# Side-chain changes in a minibinder against a MoaD/ThiS family protein

Target, a MoaD/ThiS family protein from Actinomycetota: MATVRIPPPLRSETAGEPEIAASGETVRGVLGDVAARFPALGRQVMSEGEVARFVNVYVGGEDIRTLSGLDTPVEEGTTIILLPAVAGGLD

Starting design, an 81-residue minibinder: GPKYKAYFPRKDGSILIVPLASKRGAKALEDSIKDIADVASTKKELKGLFKHLMKELGNKLSDEIREELFKVLLEYWEKNQ

Backbone model:
Amino acid sequence: MATVRIPPPLRSETAGEPEIAASGETVRGVLGDVAARFPALGRQVMSEGEVARFVNVYVGGEDIRTLSGLDTPVEEGTTIILLPAVAGGLD
Amino acid sequence: GPKYKAYFPRKDGSILIVPLASKRGAKALEDSIKDIADVASTKKELKGLFKHLMKELGNKLSDEIREELFKVLLEYWEKNQ
Repeated sequence: MATVRIPPPLRSETAGEPEIAASGETVRGVLGDVAARFPALGRQVMSEGEVARFVNVYVGGEDIRTLSGLDTPVEEGTTIILLPAVAGGLD
Repeated sequence: GPKYKAYFPRKDGSILIVPLASKRGAKALEDSIKDIADVASTKKELKGLFKHLMKELGNKLSDEIREELFKVLLEYWEKNQ
């Protein structure tokens, strides 16, 4: 099981839950499991089969874009962190 | 020049003031620091998320401000523990 940590601005989509236990062998699988249970969160995090432009996804504190993206392996006890992206908003 | 400010109250009562070019940018930085302090469960995660935030900012902040901002982040994170 992996843990998905939900930031405060997204918690309305998870009924206030700050973290969700989820299963999957990759980030894609884990986020798919979360989206099946929390469709509104899924729509905010995923767009057309990719991570939405305004969301960053981290495994072990590393942005998955520097790893294997959605195909990044997920092991037992892995923590995935979601955060709104700040690109373009910090001009 | 930078006309907007992000404000980070510290435990000792002082305020770190970070000048930024836009009001939206100032708000986003304030929110991002609070969100990182909330979601990180280990110091490794805290440091990693902060490094990526600084990368998203590019060269907008001096090294001195980056160092002070991390001290603020660590303070907020420790308060959440």

The site centered on a hydrophobic strand surface formed by target Tyr58, Ile81 and Leu83. Target Arg5, Arg11 and a run of prolines lay to one side, and the tail bearing Val86 and Leu90 to the other. The binder engaged it mainly through helices 1 and 2.

All structures and binding changes were computed, and none was measured. Each variant was made from, and compared with, the reference: the best design up to that point.

## Serine in place of Asp35, methionine in place of Lys55

The sequence containing these changes was predicted to bind more loosely. In helix 1, Asp35 had rested against target Pro9, whereas serine met Pro84. Position 55 had no stable contact either way. Binder Glu45 and Leu49 both lost target Ile81, which may have outweighed gains elsewhere, but neither change was tested alone.

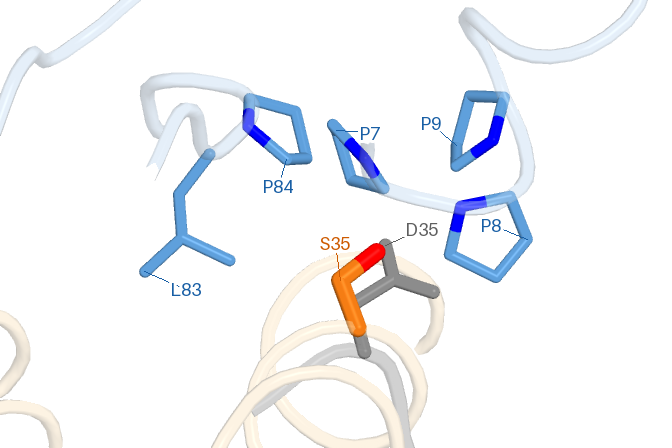
Serine (orange) in place of Asp35 (gray), with target residues in blue, including Pro9 and Pro84. These views use one predicted model apiece and draw its polar contacts as dashes; the description keeps to bonds found in a majority of the models.

## Alanine in place of Val39

Introducing alanine was predicted to lower binding sharply. This helix 1 position kept its backbone hydrogen bond to target Arg5 but lost the valine's packing against Pro7, Ile81 and Leu83. Binder Asp35 and Asp38 also left target Pro9 and Pro8. A lone methyl group was probably too small to seat the helix.

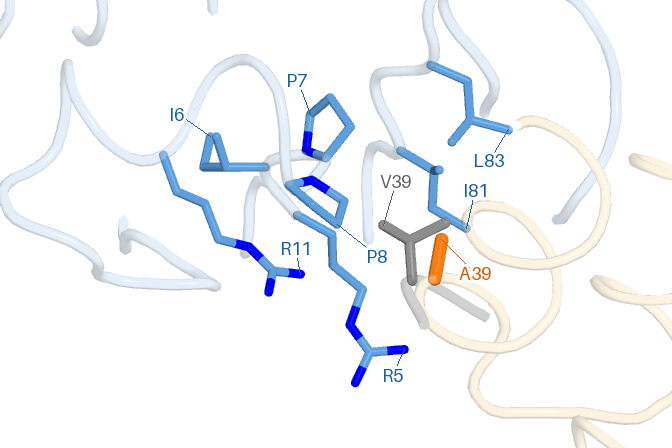
Alanine in place of Val39, with target Arg5, Pro7, Ile81 and Leu83.

## Aspartate in place of Glu45, glutamine in place of Lys60

All told, this variant was predicted to bind more strongly, and both changes were carried into a new reference. In helix 2, the shorter Asp45 kept target Ile81 but lost Gly61. Loop residue Gln60 gave up the lysine's salt bridge to target Asp91 and its packing and hydrogen bond with Leu90. Binder Ile36 took over from Val39 against target Leu83. These contacts did not explain the gain, and neither change could be credited alone.

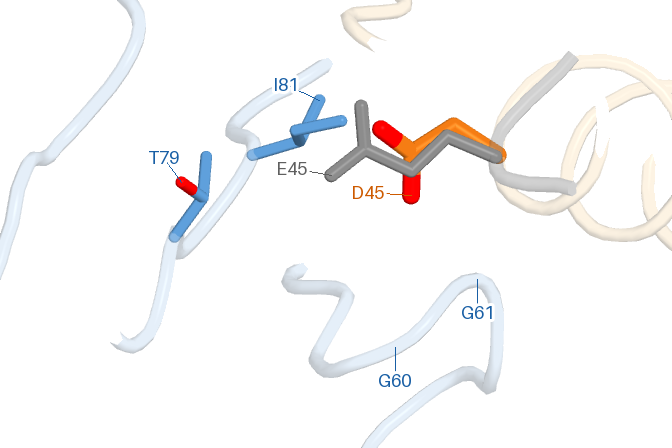
Aspartate in place of Glu45, with target Gly60, Gly61 and Ile81.

## Glutamate in place of Asp35

The sequence containing glutamate was predicted to bind more loosely. The longer side chain kept target Pro9 and reached Pro84 as well, but the binder shifted on the target. The extra length may have disturbed the fit beside the prolines.

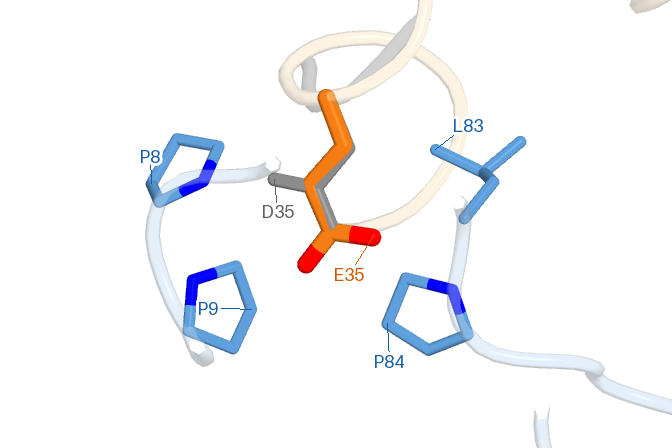
Glutamate in place of Asp35, with target Pro8, Pro9 and Pro84.

## Aspartate in place of Glu56

Introducing aspartate was predicted to lower binding. From helix 2, Glu56 had hydrogen-bonded to target Asn56 and the Val86 backbone while lying against Val86. Aspartate only grazed target Val86 and Gly89. Its charge was the same, so the likely shortcoming was reach.

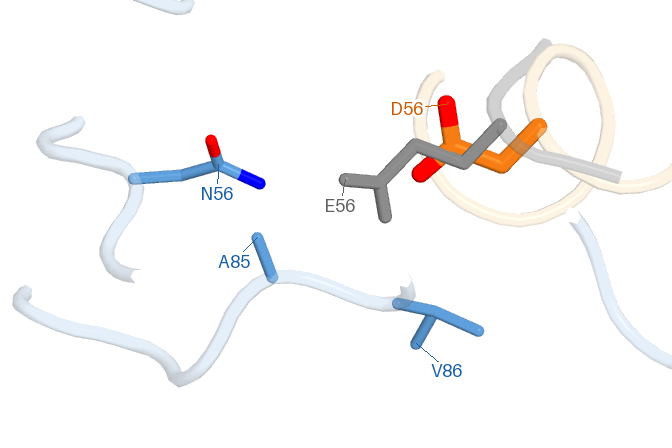
Aspartate in place of Glu56, with target Asn56, Ala85 and Val86.

## Threonine in place of Arg24

Overall, the threonine variant was predicted to bind far more weakly. Neither residue made a lasting target contact from this helix 1 position, yet the binder adopted a different pose. Direct contacts offered no explanation.

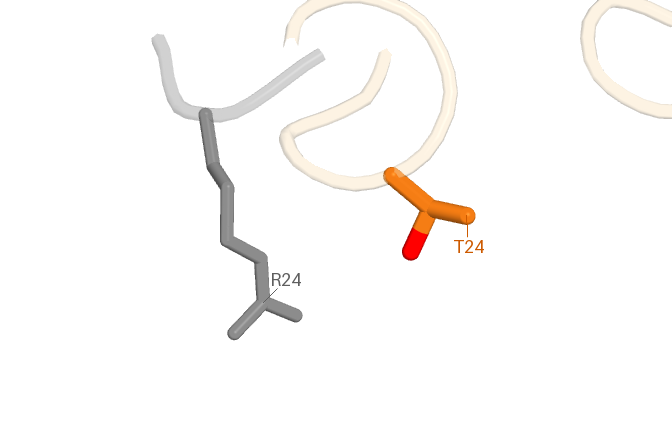
Threonine in place of Arg24, with the old binder laid onto the new pose and no target residue close enough to draw.

## Valine in place of Leu46, glutamine in place of Glu56

The sequence containing this pair was predicted to bind much more loosely. Position 46, in helix 2, had no stable target contact before or after. The binder settled differently, and Gln56 retained none of the glutamate's bonds to target Asn56 and Val86. Loss of the carboxylate may have mattered, though the valine could also have contributed.

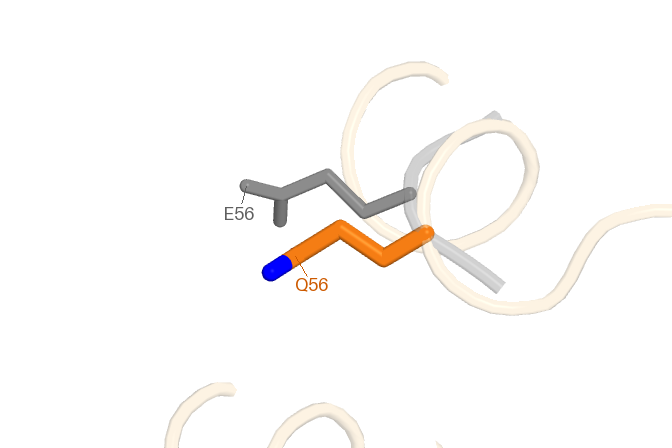
Glutamine in place of Glu56, with the old binder laid onto the new pose and no target residue within drawing range.

## Tyrosine in place of Ser41

Introducing tyrosine was predicted to reduce binding. Ser41, in the loop between helices 1 and 2, had only brushed target Arg5 and Thr79. Tyrosine brushed these and Ile81, while binder Leu49 lost target Gly61. The ring apparently added bulk without finding a surface to settle against.

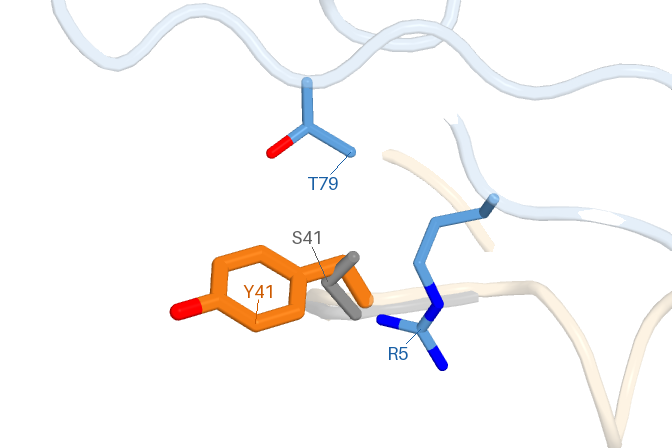
Tyrosine in place of Ser41, with target Arg5 and Thr79.

## Proline in place of Lys44, glutamine in place of Glu56

Taken together, these changes were predicted to weaken binding greatly. Lys44 had lightly touched target Gly60 and Gly61. In the new pose that resulted, neither Pro44 nor Gln56 held a stable contact. Proline may have strained helix 2. The similar outcome of both Gln56 variants also cast suspicion on glutamine, although it was never isolated.

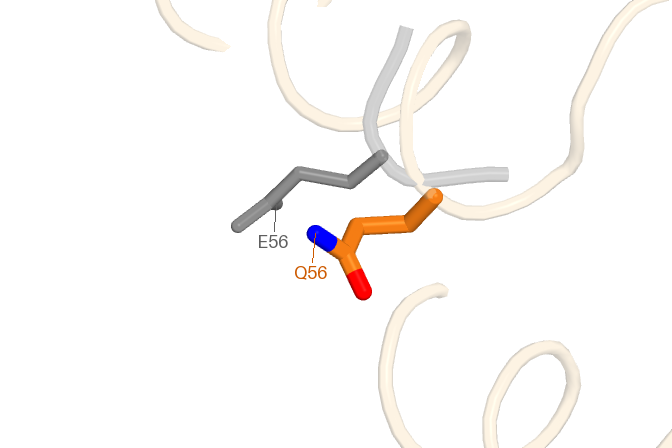
Glutamine in place of Glu56, with the old binder superimposed on the new pose and no target residue near enough to show.

## Lysine in place of Leu49

The sequence containing lysine was predicted to bind far more loosely. Leu49 had extended from helix 2 onto target Tyr58, Gly61, Ile81 and Leu83. With lysine, the binder could not be placed with confidence, plausibly because burying a charge on this hydrophobic surface was costly.

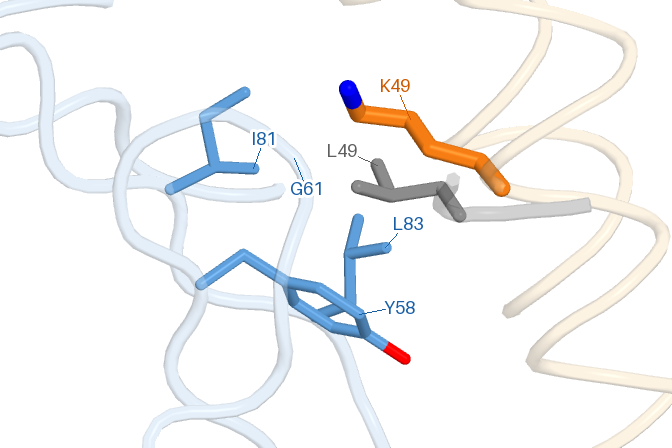
Lysine in place of Leu49, with target Tyr58, Gly61, Ile81 and Leu83.

## Alanine in place of Val39, with Asp45 and Gln60 present

Introducing alanine into this reference was again predicted to lower binding sharply. The valine's backbone hydrogen bond to target Arg5 and packing with Ile81 gave way to glancing contacts. Binder Asp35, Ile36 and Asp38 lost target Pro9, Leu83 and Pro8, respectively. A new salt bridge from binder Asp38 to target Arg5 evidently did not compensate.

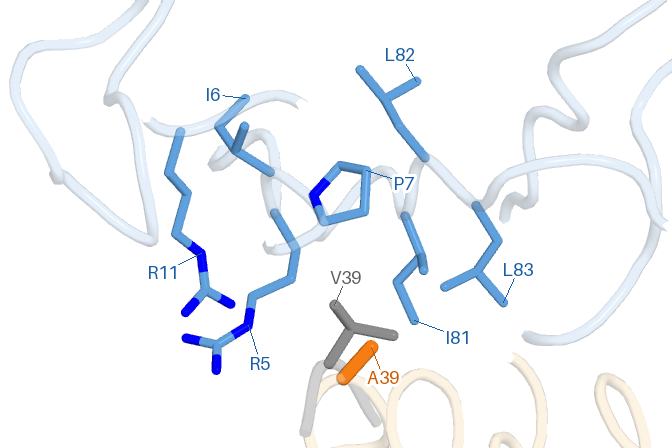
Alanine in place of Val39, with target Arg5, Ile81 and Leu83.

## Asparagine in place of Val39

In all, the asparagine variant was predicted to bind much more weakly. Valine had engaged target Arg5 and Ile81, but asparagine yielded no reliable pose. Since it is close to valine in size but polar, the position appeared to need hydrophobicity as well as volume.

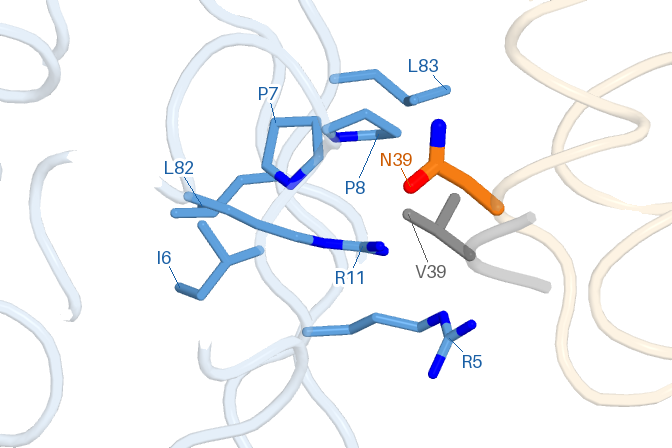
Asparagine in place of Val39, with target Arg5, Pro7 and Leu83.

## Tyrosine in place of Asp45

The sequence containing tyrosine was predicted to bind far more loosely. The ring kept the aspartate's contact with target Ile81 and added Gly60 and Gly61. Across the interface, however, binder Asp35 and Asp38 lost target Pro9 and Pro8. Bulk on helix 2 may have levered helix 1 away from the prolines.

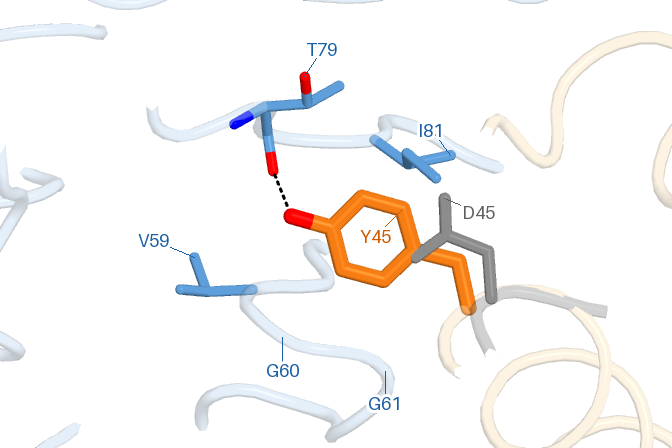
Tyrosine in place of Asp45, with target Gly60, Gly61 and Ile81.

## Threonine in place of Ser41, tryptophan in place of Glu56

Introducing this pair was predicted to lower binding. Thr41 made firmer contact with target Arg5 than serine had, and binder Val39 regained target Leu83. Trp56 still lay against target Val86 but lost the hydrogen bonds to its backbone and to Asn56. That loss was a plausible cause, though the changes were not separated.

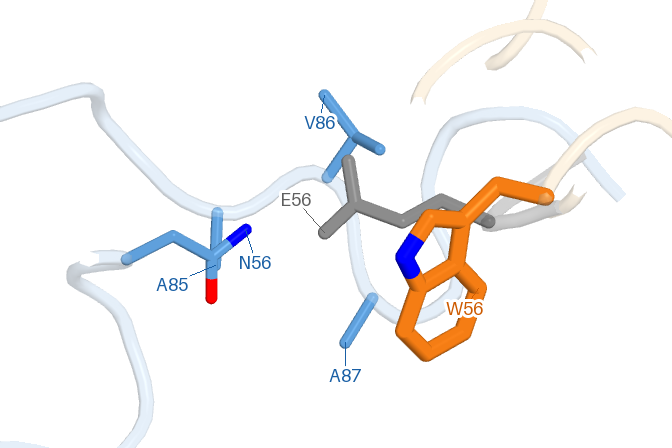
Tryptophan in place of Glu56, with target Asn56, Val86 and Ala87.

## Alanine in place of Ser41

All told, the alanine variant was predicted to bind far more weakly, and its placement was uncertain. The serine's faint contacts with target Arg5 and Thr79 could hardly account for this. Its small, polar side chain may instead have helped shape the loop leading into helix 2.

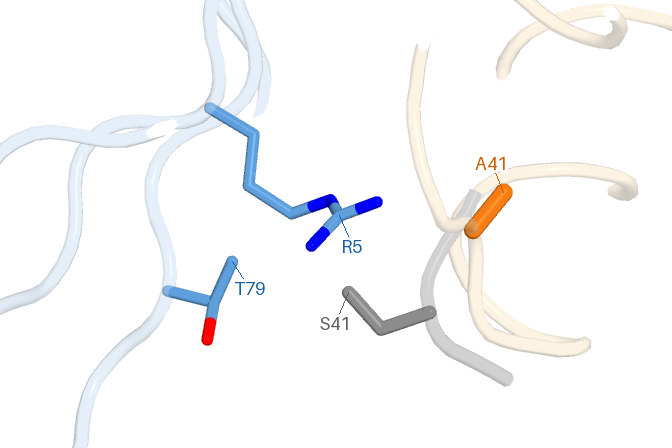
Alanine in place of Ser41, with the variant laid onto the earlier design's pose beside target Arg5 and Thr79.

## Valine in place of Leu49

The sequence containing valine was predicted to bind about as tightly as the reference, which was retained. The smaller side chain kept target Tyr58 but lost Gly61, Ile81 and Leu83, while binder Val39 replaced Ile36 against target Leu83. Hydrophobic character seemed to matter more here than full coverage.

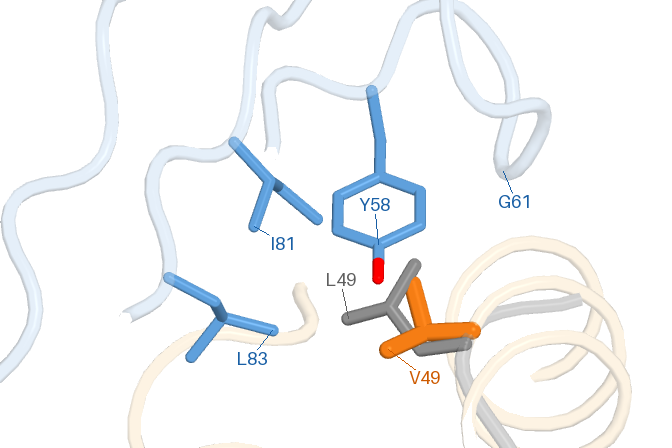
Valine in place of Leu49, with target Tyr58, Gly61, Ile81 and Leu83.

## Isoleucine in place of Leu49

Introducing isoleucine was predicted to raise binding, and this variant became the reference. Ile49 lost target Gly61 but kept Tyr58, Ile81 and Leu83, and binder Val39 gained target Leu83. Isoleucine branches near the backbone like valine but has leucine's volume, a combination that may have fitted this surface more closely.

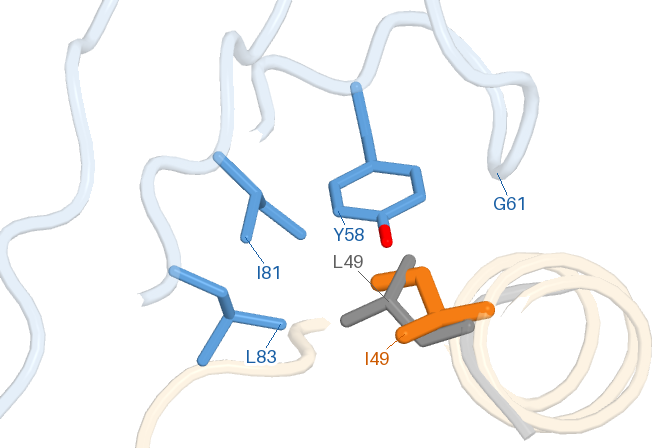
Isoleucine in place of Leu49, with target Tyr58, Gly61, Ile81 and Leu83.

## Final design and target preferences

The best design overall carried Asp45, Ile49 and Gln60: GPKYKAYFPRKDGSILIVPLASKRGAKALEDSIKDIADVASTKKDLKGIFKHLMKELGNQLSDEIREELFKVLLEYWEKNQ

It was predicted to bind more strongly than the starting design, with a confidently modelled interface.

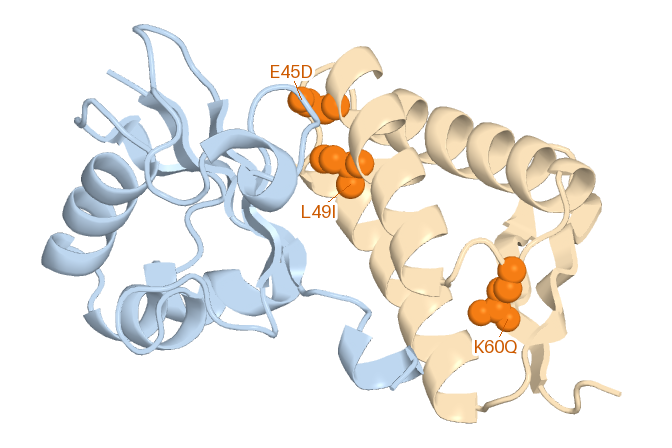
The final complex, with the target in pale blue, the binder in pale orange and side chains that differ from the start as orange spheres.

The predictions favored a hydrophobic center, with binder Val39 and Ile49 covering target Ile81 and Leu83, and Ile49 also meeting Tyr58. Binder Ile36 added to this patch, while Leu53 and Leu57 covered target Val86 and Leu90, though these positions were not varied.

Around that center, they favored polar side chains of the proper length: Glu56 to reach target Asn56 and the Val86 backbone, Asp35 beside the prolines, and the compact Asp45, which in the final model hydrogen-bonded to the target Gly61 backbone. Binder Asp38 paired with target Arg11, and His52 hydrogen-bonded to target Tyr58 and Asp63. The salt bridge from binder position 60 appeared dispensable.

The predictions disfavored alanine or asparagine at binder position 39, lysine at 49, tyrosine at 41 or 45, and every tested variant that replaced Glu56. They also favored keeping Ser41 and Arg24, the latter touching target Gly89 in the final model, since sparse contact did not make a position safe to change.